# Tuning a minibinder against a bacterial glycoside hydrolase

The surface this binder covers is part helix and part loop. It belongs to a bacterial glycoside hydrolase family protein, and it combines aromatic side chains with a stretch of mostly hydrophobic loop ending near an aspartate. All structures and binding effects described here are computed, and none is measured.

Target sequence: MGDSYTVAQCKDILGDSLKEFETGMRTCMKQPDQVPSGAYVAFLSFTYNVGTGALCKSTLTRKLNSGDVVGACNALPKWDKAAGIRLPDLTKRRTAERALCLNGIRT

Starting binder, 94 residues: QFRIPREEFRREAERVVRRAGGRFRRRVRALGRQLGVFSPDPAEQLLRIAERFLRYALEQGERDPLEILADAFAELAPELGEFFRRLARRYRRQ

Computed backbone of the complex, before any changes:
């Protein structure tokens, strides 16, 4: 079904492949068990969507690993293209991921 | 408005898929994940990806949408890029 998917719908479609992306994401996080839960889920959603390679090379990962979790969350909206085409559905997805990412962070 | 000739595109996509290696197949699957487009038939998946890109390219308003698709698909396979360039020329003559 459908031309757009929520994070929950993507998980329902994915089955076991989400575990593969989580494993990959964790390999480039210095302290994956210390990542706030909202940021962790947002990064997993992002990693599934763009792939482990892109995540690991990203500014998002560098900021996370330096302890700048808010900066990592704020890097998400820059990822609004697929194959060089700006996609409104990606803009919406990144906005939701950023909101989730920031939601669990005490300031 | 612009429409992708589905059977014509599928014939080209099928030819490309038959010659394809693993890198091409991985890239198609990745685009499918990014767009939420899934099909067990790679040529059908490519068609659905192209139709989704066309919808968004039409919303851009700046460039010829088919040239946008040509650029996007050329990175995937030159034959698919050329398909959209030929289609763009066809529409310009109408």
């Amino acid at each position: 079904m459908g031309d757009s998917y929520t994070v929950a719908q993507c998980k329902d479609i994915l089955g076991d492949s989400l575990k593969e992306f989580e494993t990959g994401m964790r390999t480039c996080m210095k302290q994956p068990d210390q990542v706030p839960s909202g940021a962790y889920v947002a990064f997993l959603s992002f990693t599934y969507n763009v792939g482990t390679g892109a995540l690991c090379k990203s500014t998002l990962t560098r900021k996370l690993n330096s302890g700048d979790v808010v900066g990592a969350c704020n890097a998400l909206p820059k990822w609004d293209k697929a194959a060089g085409i700006r996609l409104p559905d990606l803009t919406k997805r990144r906005t939701a991921e950023r909101a989730l990412c920031l939601n669990g962070i005490r300031t | 408005q612009f429409r992708i000739p589905r059977e014509e595109f599928r014939r080209e996509a099928e030819r490309v898929v038959r010659r394809a290696g693993g890198r091409f197949r991985r890239r198609v699957r990745a685009l499918g994940r990014q767009l939420g487009v899934f099909s067990p038939d790679p040529a059908e998946q490519l068609l659905r990806i192209a139709e989704r890109f066309l919808r968004y390219a039409l919303e851009q308003g700046e460039r010829d949408p088919l040239e946008i698709l040509a650029d996007a698909f050329a990175e995937l396979a030159p034959e698919l890029g050329e398909f959209f360039r030929r289609l763009a020329r066809r529409y310009r003559r109408q």

At the start, R33 in the binder's second helix lies against target F21 and Y48 and hydrogen bonds to the Y48 backbone. Binder Q34 meets target N49 and A82, and L35 meets target L87. In the third helix, F53 covers target A82, A83 and I85, while Y56 rests on target L87 and P88 and hydrogen bonds to D89. The fourth helix puts I68 against target I85.

A script chooses the mutations, all in the binder. Each mutant is built on and compared with the baseline, the best design so far.

## G to Y at position 36, R to S at 52, R to K at 55, Q to W at 60

What do two new aromatics and two replaced arginines do?

Result: The mutant scores far below the start. Binder G36, in a loop, and R55 have no steady contact beforehand, while R52 and Q60 only graze target D89 and R86. The mutant cannot be placed reliably, so the cause is unclear.

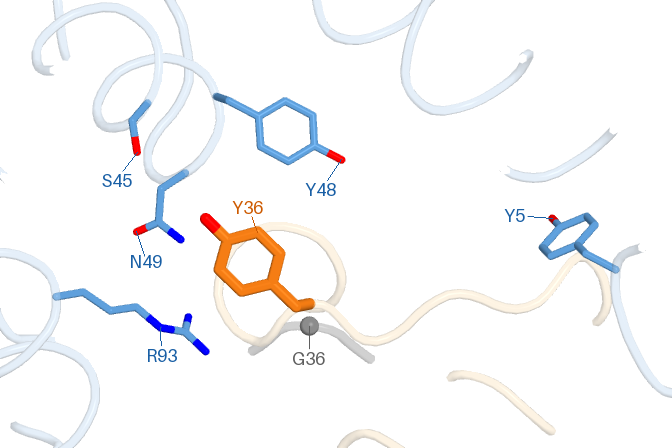
G to Y at position 36 near target Y48 and N49, with the old side chain gray, the new orange and target residues blue. Throughout, dashed lines are the polar contacts of just the one model drawn; the discussion ignores those that don't recur across predictions.

## R to H at position 52, R to K at 55

How does changing only these third-helix arginines compare?

Result: Predicted affinity is about level, and the start remains the baseline. Histidine brushes target D89 as arginine does, and position 55 stays free. A new hydrogen bond from the binder's Q34 backbone to target N49 brings no evident benefit.

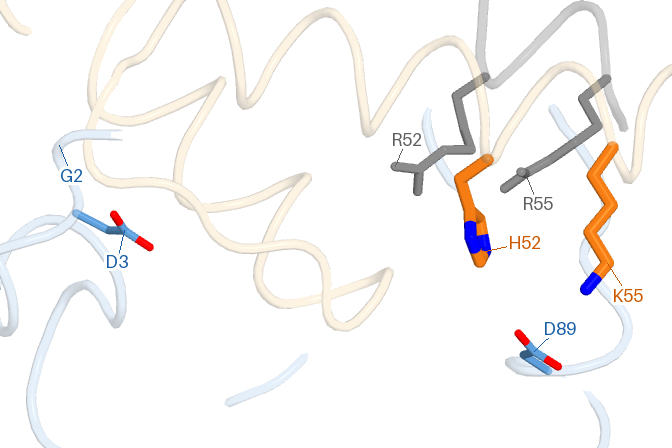
R to H at position 52 and R to K at 55, with target G2, D3 and D89.

## R to F at position 33, F to Y at 38, Y to A at 56

What follows from redistributing aromatic rings?

Result: This is a much poorer predicted binder, with no dependable bound structure. Phenylalanine cannot make R33's side-chain hydrogen bond to target Y48, and alanine lacks Y56's reach to target L87, P88 and D89. Either loss could matter, as could the loop mutation at 38.

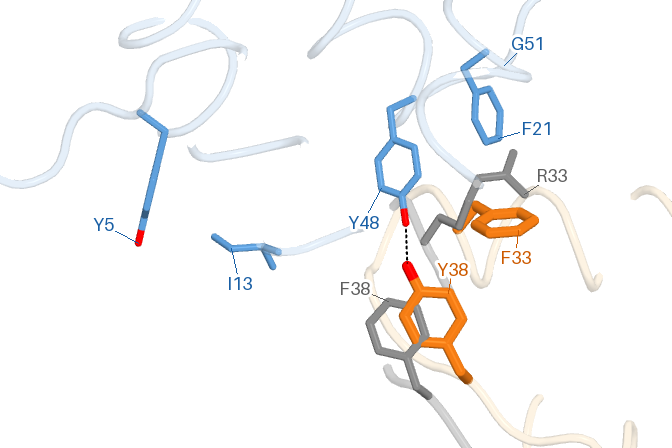
R to F at position 33 and F to Y at 38, with target I13, F21 and Y48.

## R to Y at position 52, Y to E at 56

What if the third helix carries its tyrosine one turn earlier?

Result: Predicted affinity increases greatly, and this becomes the baseline. Where R52 only grazes target D89, Y52 hydrogen bonds to it and lies against target L87. A ring tipped with a hydroxyl plausibly suits this pairing of leucine and carboxylate.

Binder E56 keeps contact with target L87 but gives up P88 and the D89 bond, placing like charges close together. Elsewhere, the binder's Q34 backbone bonds to target N49, and L35 leaves target L87.

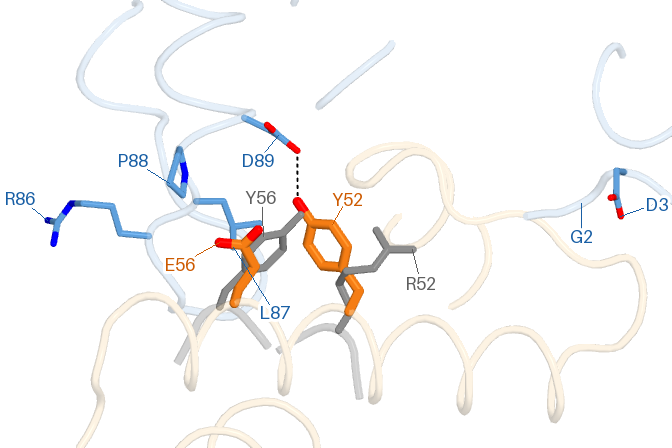
R to Y at position 52 and Y to E at 56, with target L87, P88 and D89.

## Q to R at position 34, F to Y at 38, Y to A at 52, A to L at 72

How does trimming one side chain while enlarging three play out?

Result: The mutant comes out far behind in the prediction, and its placement is uncertain. Alanine removes the ring and hydroxyl that engage target L87 and D89. But Q34, against target N49 and L90, changes too, so the blame cannot be assigned.

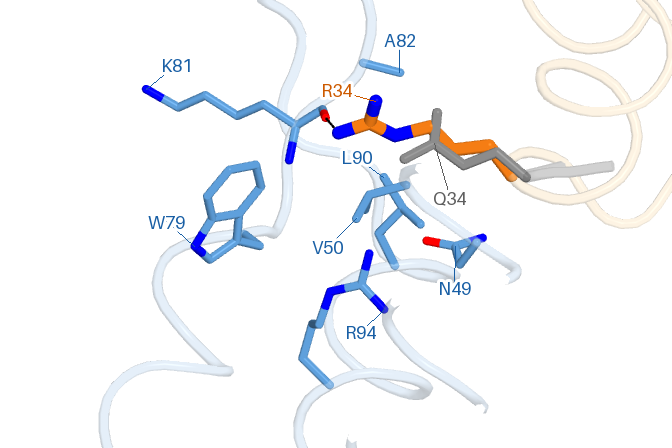
Q to R at position 34, with target N49, A82 and L90.

## L to I at position 31, F to Y at 53

Do two conservative swaps register?

Result: The predicted effect is strongly negative, and no trustworthy complex emerges. Baseline F53 sits on target A83, I85 and L87, where an added hydroxyl might be buried without a partner. L31 only skims target A82, but a beta-branched replacement could disturb the second helix.

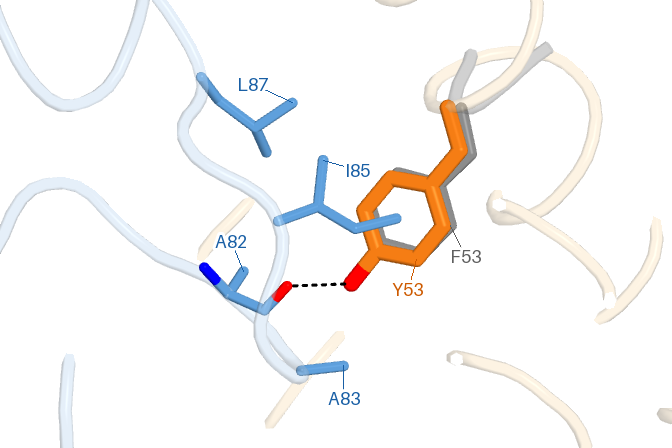
F to Y at position 53, with target A82, A83, I85 and L87.

## R to Y at position 33, F to I at 38, S to M at 39, R to W at 48

What does a more hydrophobic set of side chains bring?

Result: Predicted affinity decreases sharply. The mutations replace R33, on target F21 and Y48, and F38, now on target Y5. Binder positions 39 and 48 have no regular partners beforehand, and the new contacts cannot be read with confidence.

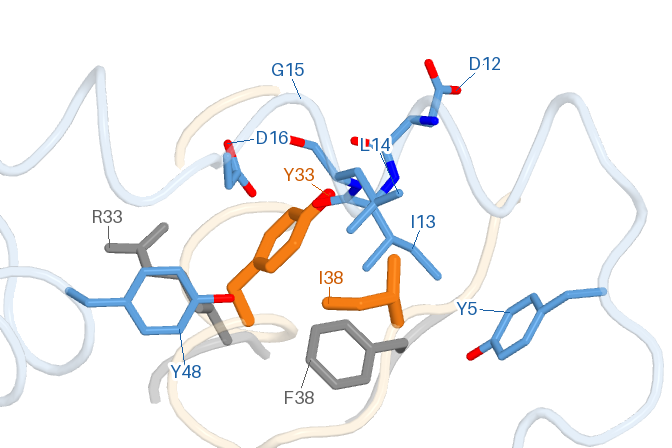
R to Y at position 33 and F to I at 38, laid onto the earlier pose, with target Y5 and Y48.

## Q to N at position 34, R to Q at 48, Y to K at 52

How do three polar replacements fare?

Result: The mutant scores far below the baseline. Binder N34 adds hydrogen bonds to target N49, K52 forms a salt bridge with target D89, and Q48 stays free. However, packing against target N49, L87 and L90 is lost at 34 and 52. Polar bonds compete with water and may not repay that loss.

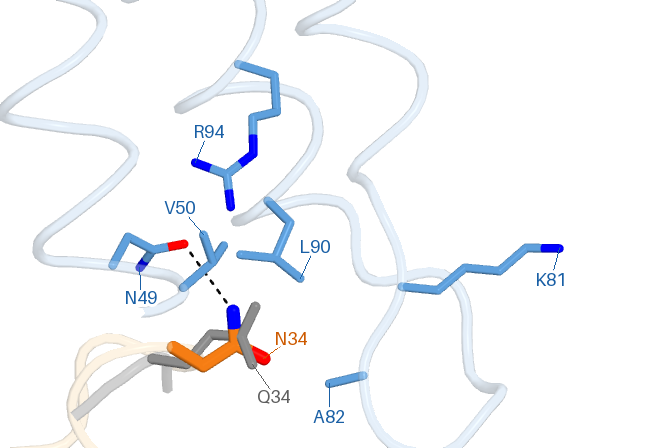
Q to N at position 34, with target N49 and L90.

## A to L at position 13, F to P at 38, Q to E at 60, D to S at 71

What comes of a loop proline plus mutations in three helices?

Result: This is a far poorer predicted binder, without a reliable placement. Proline removes the ring touching target Y5, and glutamate cannot donate Q60's hydrogen bond to the target's R86 backbone. Positions 13 and 71 lack steady contacts in the baseline, though they could affect the fold.

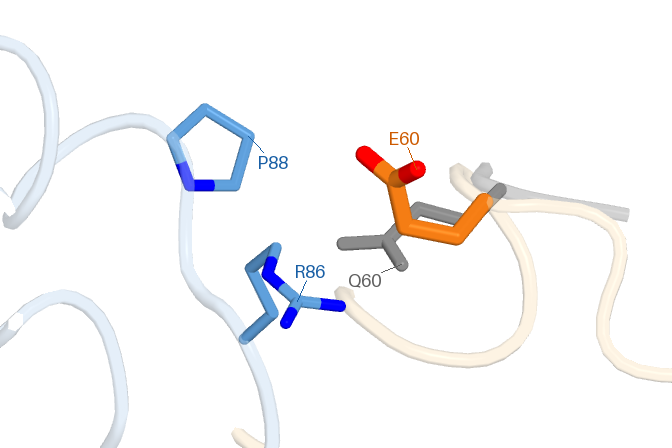
Q to E at position 60, laid onto the earlier pose, with target R86 and P88.

## R to E at position 48, E to Y at 56

What happens when tyrosine returns alongside a charge reversal?

Result: The prediction hardly moves, so the baseline stays. Binder Y56 regains target P88 and the hydrogen bond to D89, while E48 has no partner. This suggests that position 56 accepts either residue, and that the earlier gain owes more to Y52.

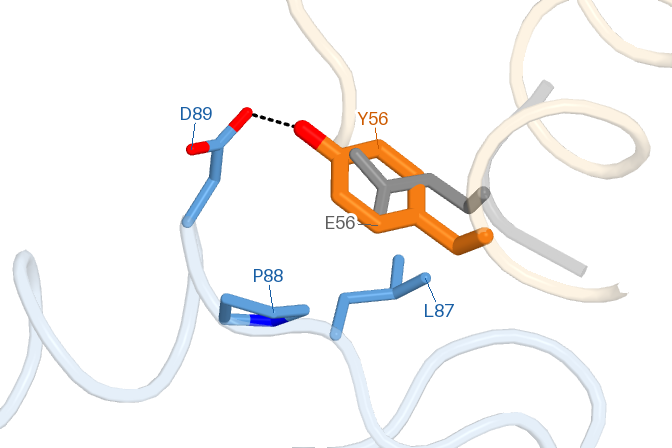
E to Y at position 56, with target L87, P88 and D89.

## E to R at position 59, Q to R at 60, I to F at 68

Where do two third-helix arginines and a fourth-helix ring lead?

Result: The mutant comes out ahead in the prediction and becomes the baseline. Position 59, previously free, now rests on target P88, and F68 takes over the contact with target I85. R60 loses the bond to the target's R86 backbone, while the binder's R33 backbone gains one to target N49. Broader coverage of the target loop may help, but no mutation is isolated.

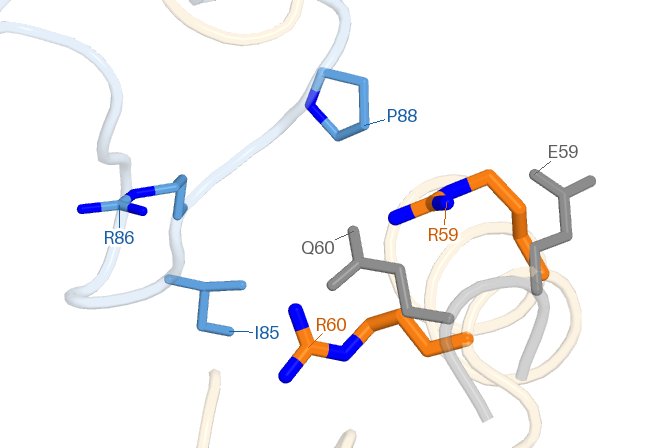
E to R at position 59 and Q to R at 60, with target I85, R86 and P88.

## R to E at position 6, G to P at 22, D to R at 71, A to I at 72

What about mutations across the first, second and fourth helices?

Result: This is a better predicted binder, and all four mutations carry forward. Where A72 scarcely reaches target A83 and I85, isoleucine settles against I85. That hydrophobic contact is a plausible cause, though the other three, which have no steady target contact, could act indirectly.

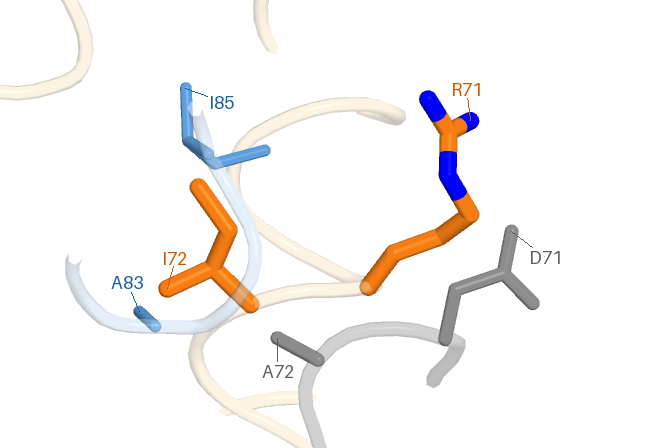
A to I at position 72 and D to R at 71, with target A83 and I85.

## R to V at position 25, L to V at 31, R to M at 33, F to W at 53

How does a reworked second helix combine with a larger ring?

Result: Predicted affinity decreases steeply, and the binding geometry is unresolved. Methionine cannot reproduce R33's hydrogen bond to target Y48, and tryptophan may crowd target A83, I85 and L87. The two valines might also weaken their helix.

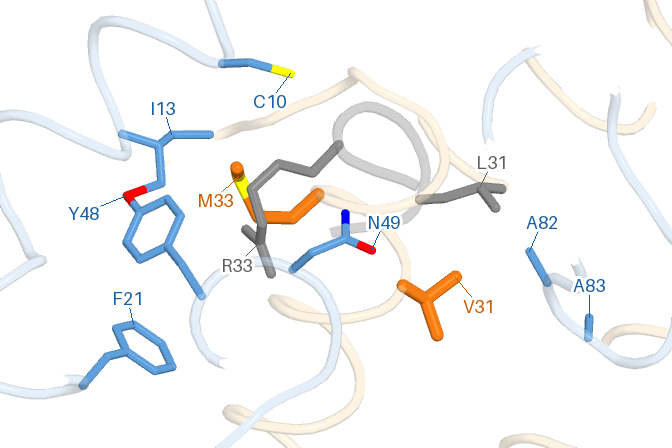
R to M at position 33 and L to V at 31, with target F21, Y48 and A82.

## V to K at position 17, R to Y at 33, Q to V at 34

What if two second-helix neighbors change along with the first helix?

Result: The mutant scores far below the baseline and has no convincing docked position. It replaces the side chains lying on target F21, Y48 and A82. Binder V17 has no steady target contact, but a charge there might affect folding.

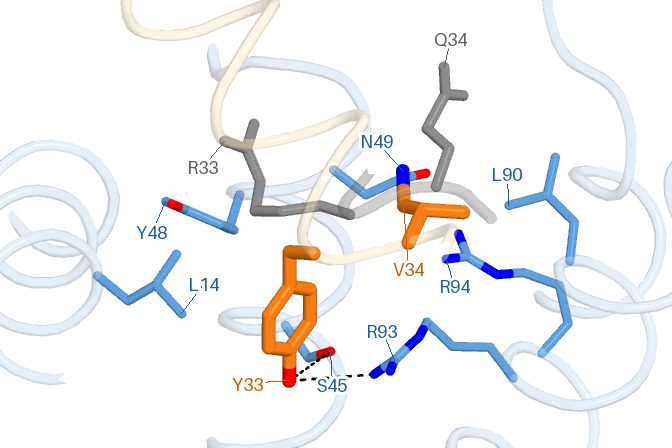
R to Y at position 33 and Q to V at 34, with target Y48, N49 and L90.

## L to I at position 31, F to I at 38, R to F at 59, R to Q at 60

What is the effect of replacing the arginine pair and adding two isoleucines?

Result: The predicted effect is large and negative. Of these baseline residues, only R59 sits firmly on the target, at P88, and the others touch lightly. With no reliable model of the new complex, the contacts do not explain the drop.

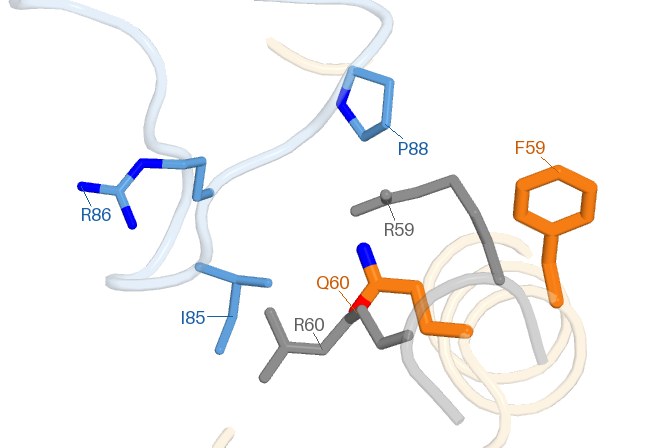
R to F at position 59 and R to Q at 60, with target I85, R86 and P88.

## R to A at position 25, G to D at 36, A to S at 77

Do a helix alanine and two polar loop residues shift the prediction?

Result: It is essentially a tie, and the mutations are not kept. Binder D36 forms a salt bridge with target R93 where glycine has no partner, and Q34 gains a hydrogen bond to the target's K81 backbone. Positions 25 and 77 stay free. Extra polar contacts need not raise predicted affinity.

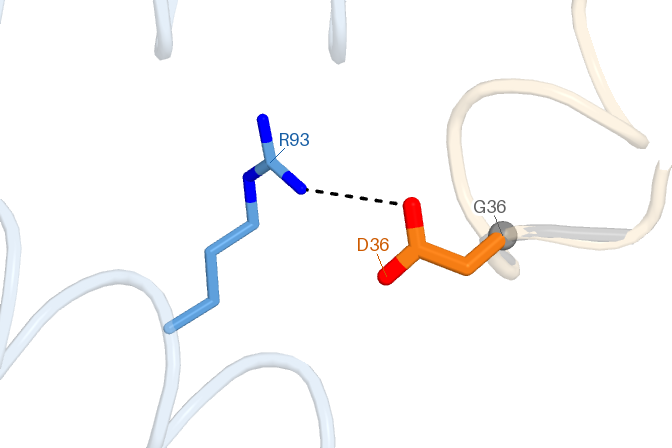
G to D at position 36 with target R93, the old binder laid onto the new pose.

## R to V at position 18, L to V at 31, F to Y at 38, I to L at 72

How do three modest swaps and a first-helix valine add up?

Result: The mutant falls far behind in the prediction. Binder L72 still meets target I85, Y38 still grazes target Y48, and V18 is free. V31 loses only light contact with target A82 and A83. These small differences leave the outcome unexplained.

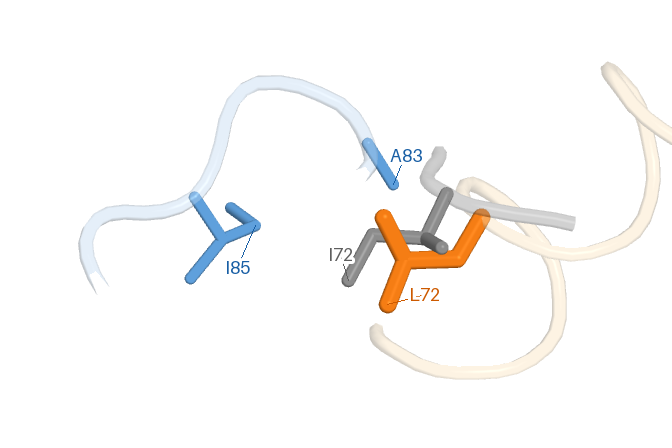
I to L at position 72, with target A83 and I85.

## L to W at position 31, R to F at 33, R to E at 48

What do two second-helix aromatics and a charge reversal produce?

Result: They give a much poorer predicted binder. F33 keeps the packing against target F21 and Y48 but loses the bond to the Y48 backbone. W31 now presses on target A83, while binder F53 loses target I85, perhaps through crowding. New packing of Q34 on target N49 and F38 on target L14 does not compensate.

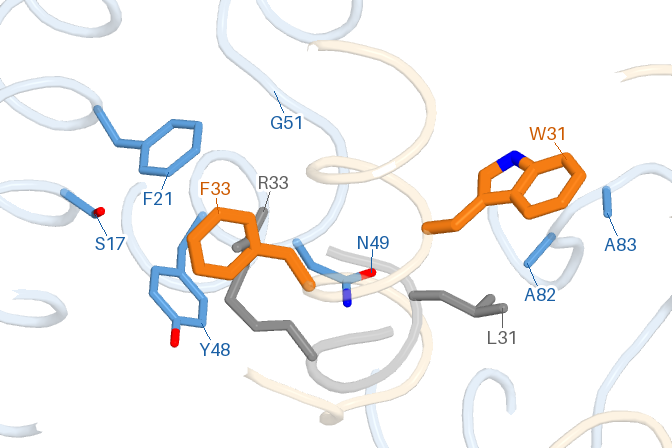
L to W at position 31 and R to F at 33, with target F21, Y48 and A83.

## Y to F at position 52, R to G at 60

What happens when the third helix sheds a hydroxyl and a side chain?

Result: Predicted affinity decreases greatly. Binder F52 stays on target L87 but cannot hydrogen bond to D89, which suggests the hydroxyl matters. However, G60 also loses light contact with target I85 and R86, and glycine may loosen the helix.

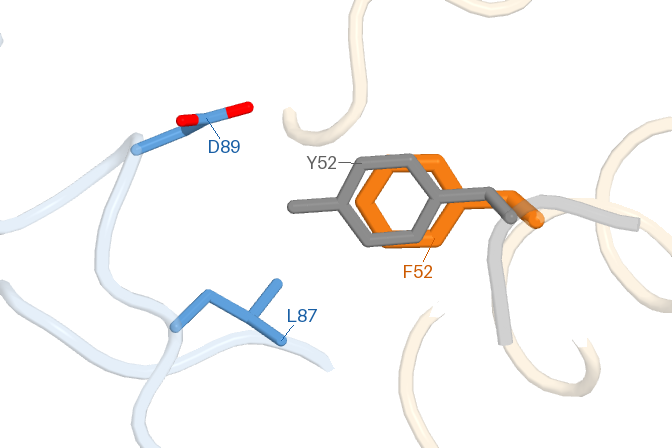
Y to F at position 52, with target L87 and D89.

## The final design

The best design combines three sets of mutations. The first is R to Y at position 52 and Y to E at 56. The second is E to R at 59, Q to R at 60 and I to F at 68. The third is R to E at 6, G to P at 22, D to R at 71 and A to I at 72. It is a far better predicted binder than the start, with a confidently modelled interface.

Final sequence: QFRIPEEEFRREAERVVRRAGPRFRRRVRALGRQLGVFSPDPAEQLLRIAEYFLREALRRGERDPLEFLARIFAELAPELGEFFRRLARRYRRQ

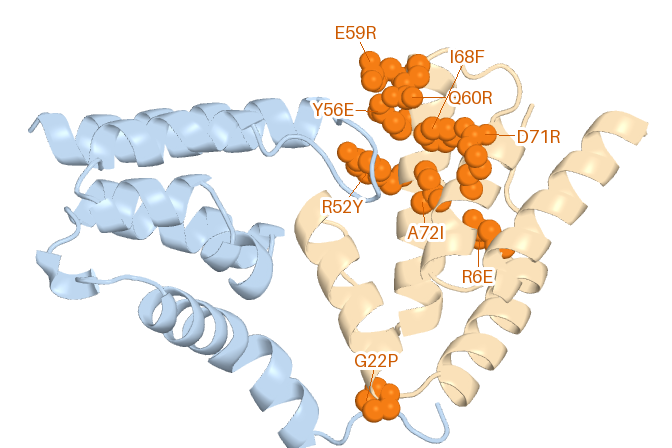
The final complex, with the target pale blue, the binder pale orange and side chains that differ from the start as orange spheres.

## What this target wants from a binder

The predictions favor nonpolar coverage of the target loop from A82 to P88. Binder F53, F68 and I72 gather around target I85, Y52 and E56 join F53 on target L87, and the long side chain of R59 reaches target P88. Position 56 appears to accept glutamate or tyrosine.

They also favor residues that pack and hydrogen bond at once: tyrosine at 52 for target L87 and D89, arginine at 33 for target F21 and Y48, and glutamine at 34, which lies on target A82 while its backbone bonds to N49.

Every mutant carries several mutations, so the cautions are inferences. The predictions disfavor trading packing for polar bonds alone, removing the hydrogen-bonding groups of R33 or Y52, and enlarging F53. Every mutant that alters binder L31 or F38 also scores far below its baseline, so both are best kept despite their light contacts.